# A nanobody against a nematode transthyretin-like protein

The target is a transthyretin-like family protein from the nematode Panagrellus redivivus. Its site consists mostly of loops, with proline-rich stretches and several acidic side chains.

Target sequence: MHRVFLIVALASVIVSGRRVDVFERGFWAHVRANLWCKGVPLEAWAFLKTAEHPPRELVSAFTIGGLLDITANARHDFGMFEPPISPGFLVSIKADCGCGGEYFELPLVPDDYQFEDYSIEAMNHPYEYGVLLDLANCSARRNPHIN

Starting nanobody (VHH): QVQLVESGGGLVQAGDSLRLSCAASGRTDSITGFAWFRQAPGKEREFVAAIRRSSDHTYYADSVRGRFTISKDNAKNTVNLRMNSLKSEDTAIYYCAARVVVDDPDTPYPYLKWYWGQGTQVTVSS

This is the structural model for those sequences.
């Protein structure tokens, strides 16, 4: 049962319709957060995704002691109508700290913290979601229709 | 919604210069970047140049690098394409595009979406 779910998740990634040999570029982001819920460190699954519609999941991590420190590369297959710039980066936290919804969506990673070609630049320039982010503060999310 | 209007296209001779402009209106505070694309008759639309809104990072197709310069004015929400040393191969409809953060109630996540102008014709006679 558990292994069947993993296979299904991997298969869905393969369906992308790749154009990797002409316009594919790698974009890097490094993000940090210190996640809390109602004054307690939040241990939850966090996902770094592209800011596409729908998002592409890049990497996941469990926030031990509320700490998130992850780096990902987004390979971007440029379509006819998509410029060869970063697809953007979104952080999703699988938790409900009183704001509702299955995920708490953080603000998109700013453009200045997204780097082409070299992960070392991303490693040296992490984007930090503040000193401490308590998810009981619902104004910290990017999806305000969930009150 | 964001609306984009291109201007500055026309008929020029090979070796000439031309400046395209694009004005954005609507919810322009959510724009994160601008781009130019072009489409020649019978060909696929191709990337020309892009620029981030928050910085001066620029991107160019190899076919225009060193000849074309993209620039922006964040206060006026405009993007420009200066095209020098024009060749007959540069003949195309040039489209302006803007990348916008979308965060609406119909989706549980924010995402980036490209909005497109109607295009402006550039014709380079040899």
């Amino acid at each position: 049962m558990h292994r069947v779910f993993l296979i299904v998740a991997l298969a869905s990634v393969i369906v992308s319709g790749r154009r990797v040999d002409v316009f594919e570029r790698g974009f890097w982001a490094h993000v940090r957060a210190n996640l809390w819920c109602k004054g307690v460190p939040l241990e939850a699954w966090a996902f770094l995704k592209t800011a596409e519609h729908p998002p592409r999941e890049l990497v996941s991590a469990f926030t031990i002691g509320g700490l998130l420190d992850i780096t990902a590369n987004a390979r971007h297959d440029f379509g006819m109508f998509e410029p060869p710039i970063s697809p953007g980066f979104l952080v999703s936290i699988k938790a409900d700290c009183g704001c509702g919804g299955e995920y708490f969506e953080l603000p998109l990673v700013p453009d200045d913290y997204q780097f082409e070609d070299y992960s070392i630049e991303a490693m040296n320039h992490p984007y930090e979601y503040g000193v401490l982010l308590d998810l009981a503060n619902c104004s910290a999310r990017r999806n305000p229709h969930i009150n | 919604q964001v609306q984009l209007v291109e201007s500055g296209g026309g008929l020029v001779q090979a070796g000439d210069s031309l400046r395209l402009s694009c004005a954005a209106s609507g919810r322009t505070d959510s724009i994160t970047g601008f781009a130019w694309f072009r489409q020649a008759p019978g060909k696929e639309r191709e990337f020309v140049a892009a620029i981030r809104r928050s910085s001066d990072h620029t991107y160019y197709a190899d076919s225009v690098r060193g000849r074309f310069t993209i620039s922006k004015d964040n206060a006026k929400n405009t993007v420009n394409l200066r095209m020098n040393s024009l060749k007959s191969e540069d003949t195309a409809i040039y489209y302006c595009a803007a990348r916008v953060v979308v965060d609406d109630p119909d989706t549980p996540y924010p995402y980036l979406k490209w909005y497109w102008g109607q295009g402006t014709q550039v014709t380079v006679s040899s």

All structures and binding effects here are computed rather than measured, and may be mistaken. Numbering runs sequentially along each chain, with no antibody scheme. Residues belong to the nanobody unless marked as the target's, and each design modifies the template, meaning the best design so far.

## CDR3 across the target loops

The first design, R99V/D104Y in CDR3, is predicted to weaken binding greatly. R99 lies against target I85, hydrogen bonds to the backbone of target S86 and forms a salt bridge with target D111, whereas D104 has no steady partner. Valine cannot make those polar contacts, which is a plausible cause, but the variant cannot be placed reliably on the target.

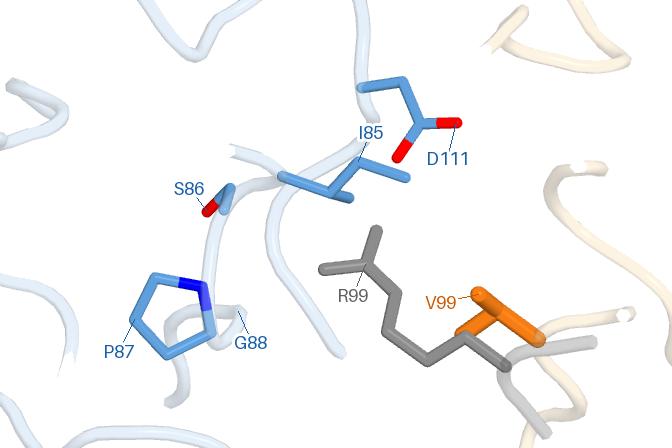
R99V beside target I85, S86 and D111, with the old side chain gray, the new one orange and target residues blue. Each close-up shows one of several predicted models, with close polar atoms joined by dashes; the text goes by what most predictions agree on, which may be fewer bonds.

T32S/Y59L/Y109H, one swap in each CDR, is also predicted to weaken binding sharply. In the template, T32 only grazes target D111, Y59 rests on target I85 and E116, and Y109 sits against target H53, P55 and E105, hydrogen bonding to the histidine. No dependable complex emerges, perhaps because both tyrosines go at once.

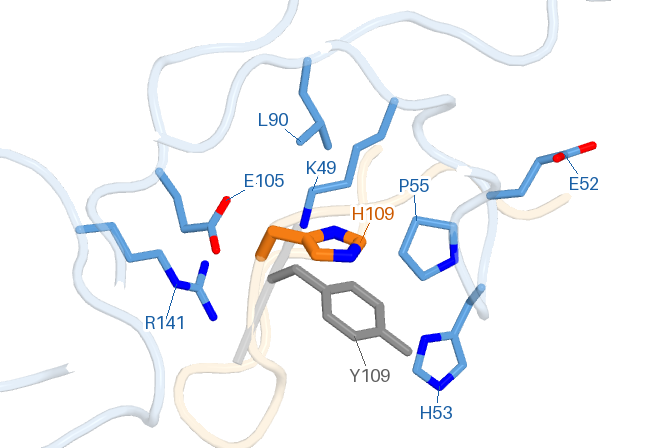
Y109H with target H53, P55 and E105.

Weaker binding is predicted for P105N/Y109S in CDR3. N105 brushes target R141 and P144, where proline had no stable contact. S109 keeps target E105 but loses target H53 and P55, and the R99 salt bridge also disappears. Serine seems too short to span the surface that the ring covered.

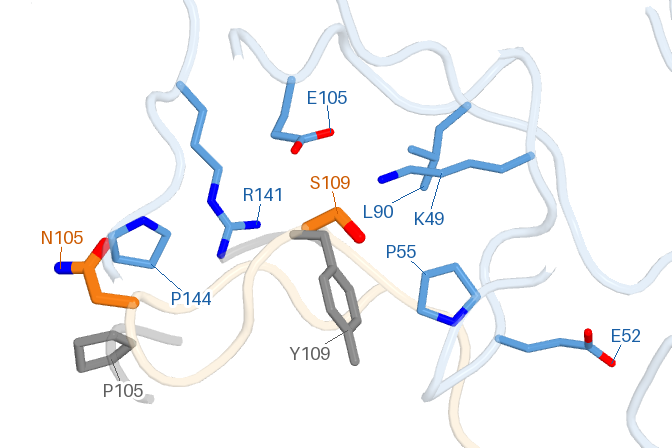
Y109S and P105N among target P55, E105, R141 and P144.

## CDR2 and the proline-rich loop

A50L/P108G is predicted to strengthen binding and becomes the template. In CDR2, A50 hardly reaches target P83 and I85, while leucine packs against that isoleucine. In CDR3, glycine gives up the proline's faint contact with target E105. The nanobody shifts, bringing framework E46 onto target F81, Y109 onto target K49 and D104 into a hydrogen bond with target H53, while CDR2 loses hydrogen bonds to target D112 and Q114. Better hydrophobic filling and a freer CDR3 backbone could both contribute.

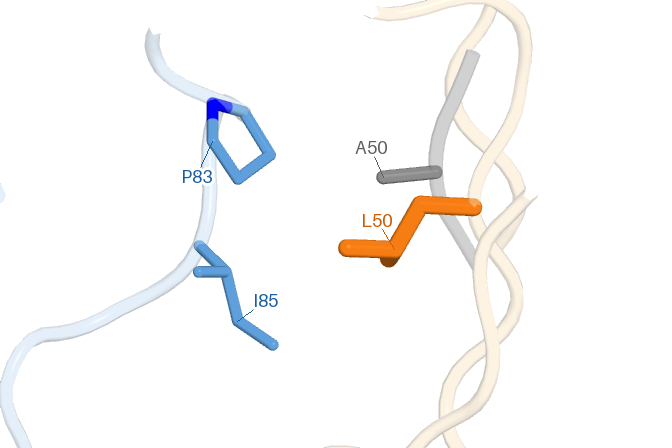
A50L next to target P83 and I85.

## Along CDR3

On this template, P110T/L112K is predicted to weaken binding severely. P110 contacts target L90, L108 and R142, and L112 both packs against target A51 and pairs with it backbone to backbone. Putting a charge in that nonpolar spot could be costly, although without a trustworthy model of the variant this remains a guess.

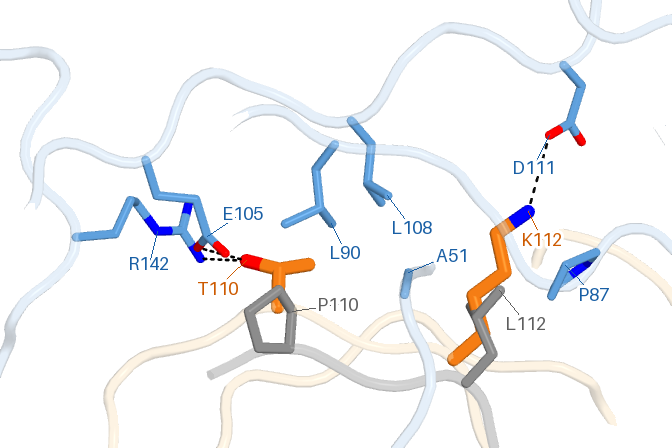
L112K and P110T near target A51, L90, E105 and L108.

The prediction for P110I/Y111L is likewise much weaker binding. Of the proline's partners, isoleucine retains only target L90, and L111 keeps target H53 but loses the tyrosine's contact with target E52. The hydrogen bond from D104 to target H53 goes too. Hydrophobicity alone apparently does not seat this part of the loop.

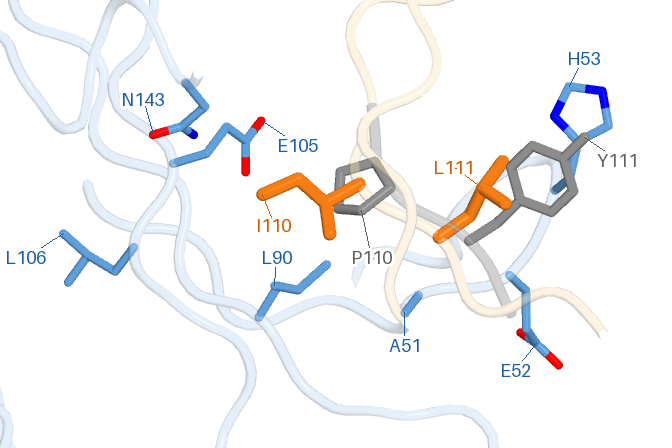
P110I and Y111L with target E52, H53 and L90.

R99M/G108Y is predicted to weaken binding. Methionine lacks the arginine's hydrogen bond to the target S86 backbone and only skims target I85. In a shifted pose, Y108 makes a backbone hydrogen bond to target R142, which glycine did not, and Y109 replaces D104 in bonding to target H53. These gains do not appear to cover the losses.

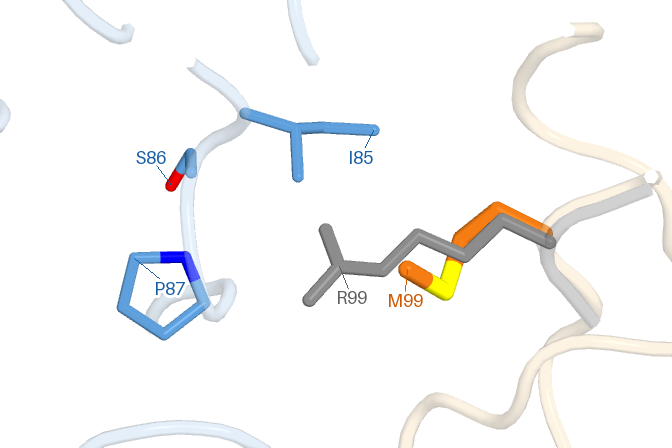
R99M beside target I85, S86 and P87.

With R99N/Y109V, binding is again predicted to weaken. Asparagine still touches target I85 but misses the target S86 backbone, presumably for lack of reach. In this template Y109 lies across target K49, P55, L90 and E105 and hydrogen bonds to the target T50 backbone. Valine keeps only the glutamate contact, and the nanobody moves, so either swap could be responsible.

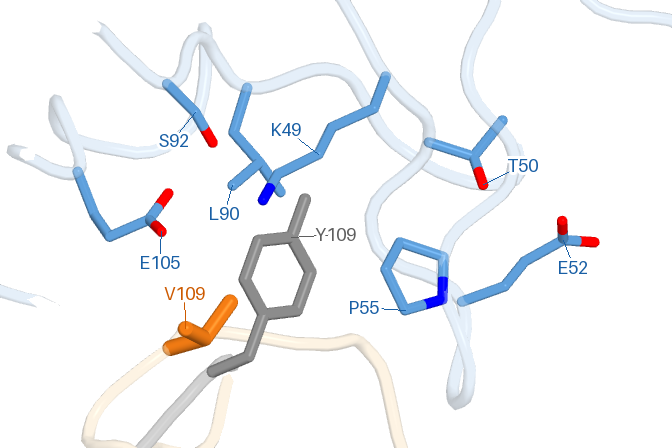
Y109V among target K49, T50, P55, L90 and E105.

R27T/R99M is predicted to weaken binding drastically. R27, in CDR1, has just a glancing contact with target H145, and methionine again removes the group that bonds to target S86. No reliable pose results. The contacts do not explain why this pair fares so much worse than R99M/G108Y.

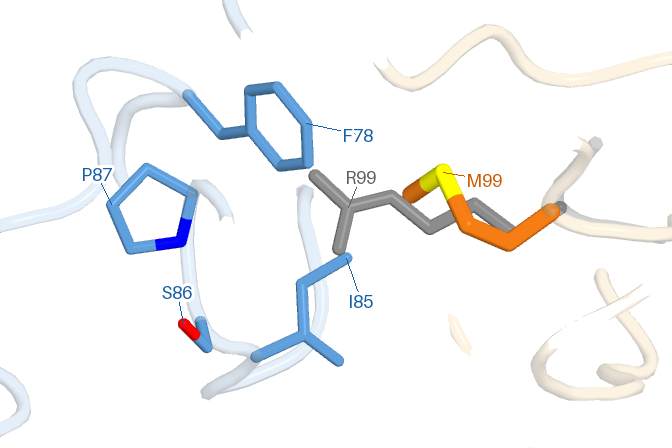
R99M with target F78, I85, S86 and P87.

Much weaker binding is also predicted for S55Q/R99G. S55, in CDR2, scarcely meets target D112, while glycine removes the whole side chain that engages target I85 and S86. The variant has no convincing placement. Although R99 has not been swapped alone, these varied replacements together suggest that both its length and its hydrogen-bonding tip matter.

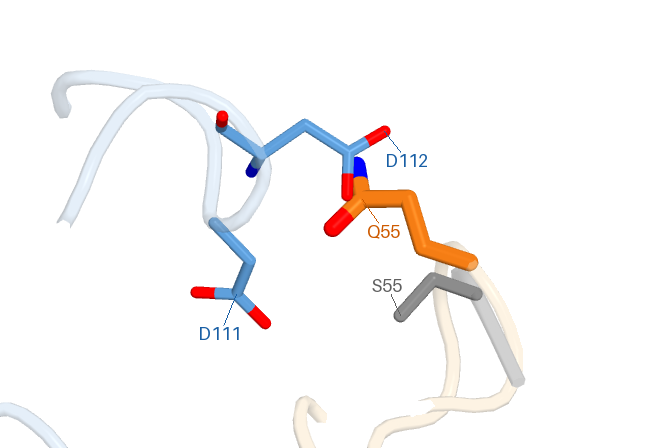
S55Q near target D111 and D112, with the variant laid onto the template's pose.

## CDR3 around target H53 and E105

T107V/P110T is predicted to strengthen binding, and both swaps are carried forward. V107 settles against target H53, where T107 had no lasting contact. T110 loses target L108 and R142 but keeps target L90, and it hydrogen bonds to target E105 through both backbone and side chain. Proline, with neither an amide hydrogen nor a hydroxyl, can donate neither bond.

As the pose adjusts, the G108 backbone bonds to target Y103, and Y109 takes over from D104 at target H53. Since P110T is accommodated here, L112K becomes the likelier culprit in P110T/L112K.

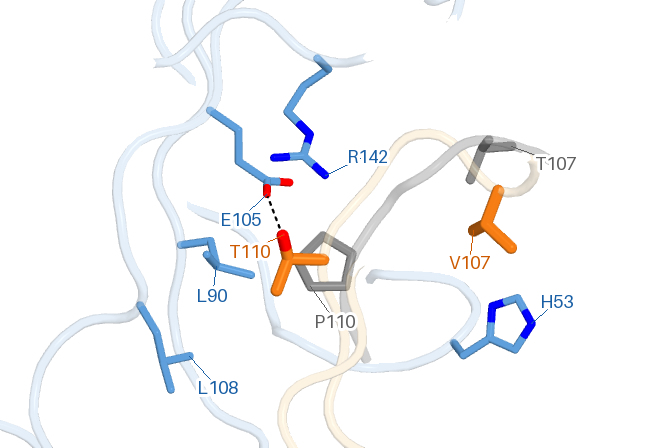
P110T and T107V with target H53, L90 and E105.

## CDR1 and CDR2 at the acidic patch

Stronger binding is predicted for T32I/G33H/D103V, which becomes the new template. In CDR1, I32 remains as marginal as threonine was, but H33 adds a ring that rests on target D111 and hydrogen bonds to it, where glycine had no steady contact. R52 trades a hydrogen bond with that aspartate's backbone for a salt bridge. In CDR3, V103 forfeits a salt bridge to target R142. Fuller engagement of target D111 probably outweighs that loss, though the three swaps are not separated.

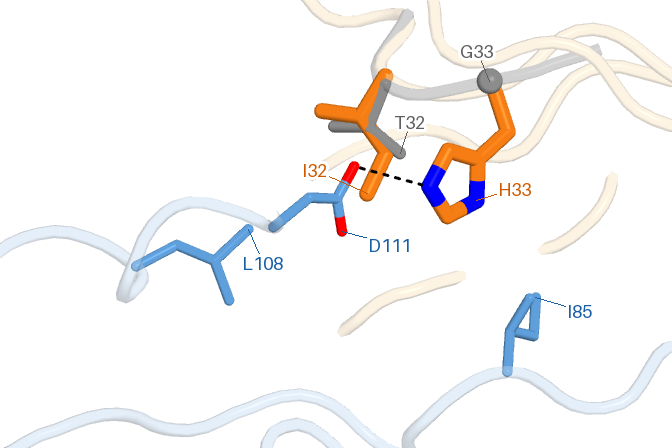
G33H and T32I beside target I85, L108 and D111.

H33L/L50M is predicted to weaken binding. L33 loses the histidine's hold on target D111, as one expects of a nonpolar side chain facing a carboxylate. M50 keeps target I85 but drops target P83, which L50 contacts in this template. R99 also loses its bond to target S86, so the cost may be spread across several positions.

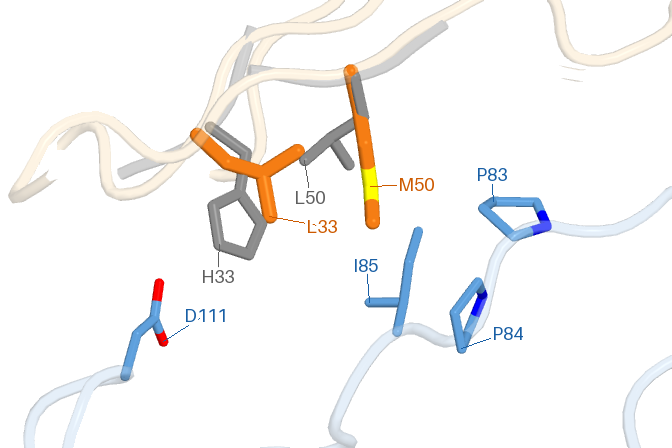
L50M and H33L near target P83, I85 and D111.

R52K/P105Q leaves predicted binding about unchanged, and the template stays. Lysine still lies against target D111 but lacks the arginine's salt bridges to target D111 and D112. Q105, like proline, merely brushes target N143 and P144, and V107 slips off target H53. Those salt bridges may be worth little, as is common for charge pairs that compete with water.

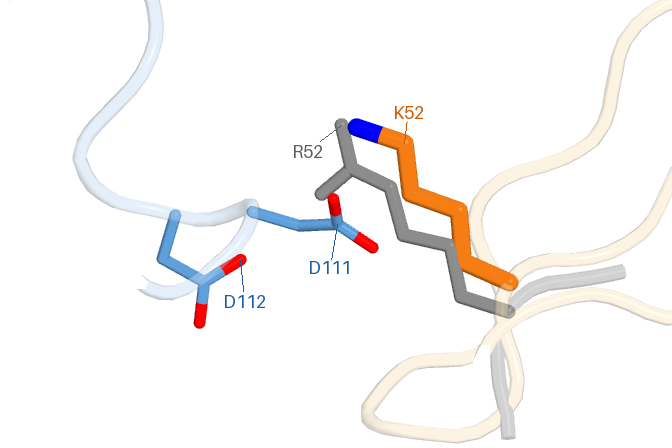
R52K facing target D111 and D112.

## The second half of CDR3

For P105F/Y109E, the prediction is weaker binding. F105 gains packing against target R142. However, Y109 covers target H53, P54 and P55 and hydrogen bonds to the histidine, whereas glutamate only grazes target H53 and E105. An aromatic face should suit histidine and proline rings better than a carboxylate does, particularly with another acid nearby.

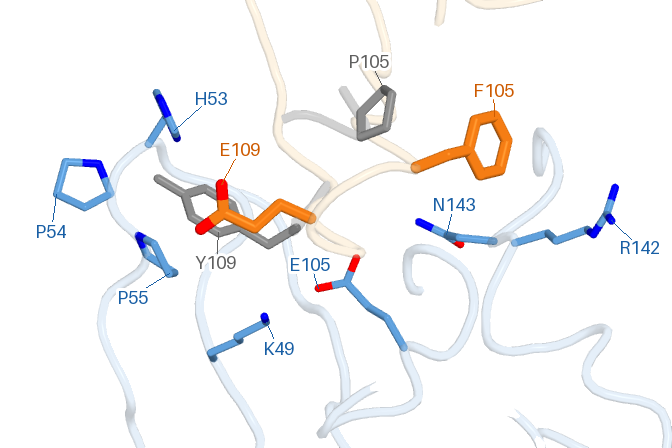
Y109E and P105F among target H53, P54, P55, E105 and R142.

T110S/L112F is predicted to weaken binding. Serine preserves the hydrogen bonds to target E105 and adds one to target H145, but loses the packing on target L90. F112 keeps the leucine's contacts with target A51 and L108 and also reaches target P87 and G88. With so much retained or added, the contacts give no clear explanation. The threonine methyl may matter, or phenylalanine may crowd the site.

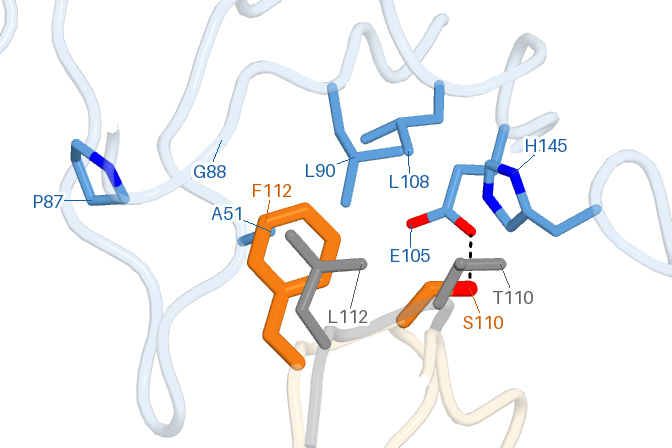
L112F and T110S with target A51, P87, G88, L90 and E105.

## The whole interface

The best design is the template carrying T32I/G33H/A50L/D103V/T107V/P108G/P110T. It is predicted to bind far more strongly than the starting nanobody, and its interface is modelled with confidence.

Final sequence: QVQLVESGGGLVQAGDSLRLSCAASGRTDSIIHFAWFRQAPGKEREFVALIRRSSDHTYYADSVRGRFTISKDNAKNTVNLRMNSLKSEDTAIYYCAARVVVVDPDVGYTYLKWYWGQGTQVTVSS

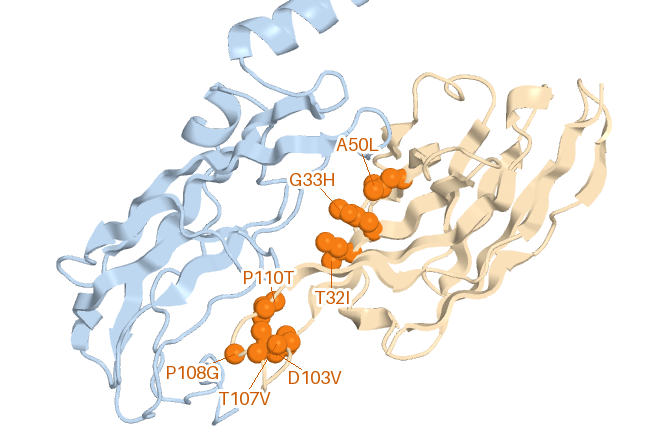
The whole final complex, with the target pale blue, the nanobody pale orange and side chains that differ from the start as orange spheres.

The predictions favor nonpolar and aromatic cover for the target's F81 to I85 loop, supplied by F37, F47, L50 and Y59, with a long hydrogen-bond donor, R99, reaching the target S86 backbone. Further along CDR3, they favor tyrosines at 109 and 111 around target H53, alongside V107 and G108. Position 110 appears to suit threonine, which both donates to target E105 and touches target L90, and position 112 a leucine against target A51. At target D111, a polar ring such as H33 is favored, while the R52 salt bridges seem dispensable.

Because every swap came with others, these preferences are inferences. On that footing, the predictions argue against replacing R99, shrinking or charging Y109, putting a purely aliphatic side chain at 33 or 111, and adding charge or bulk at 112.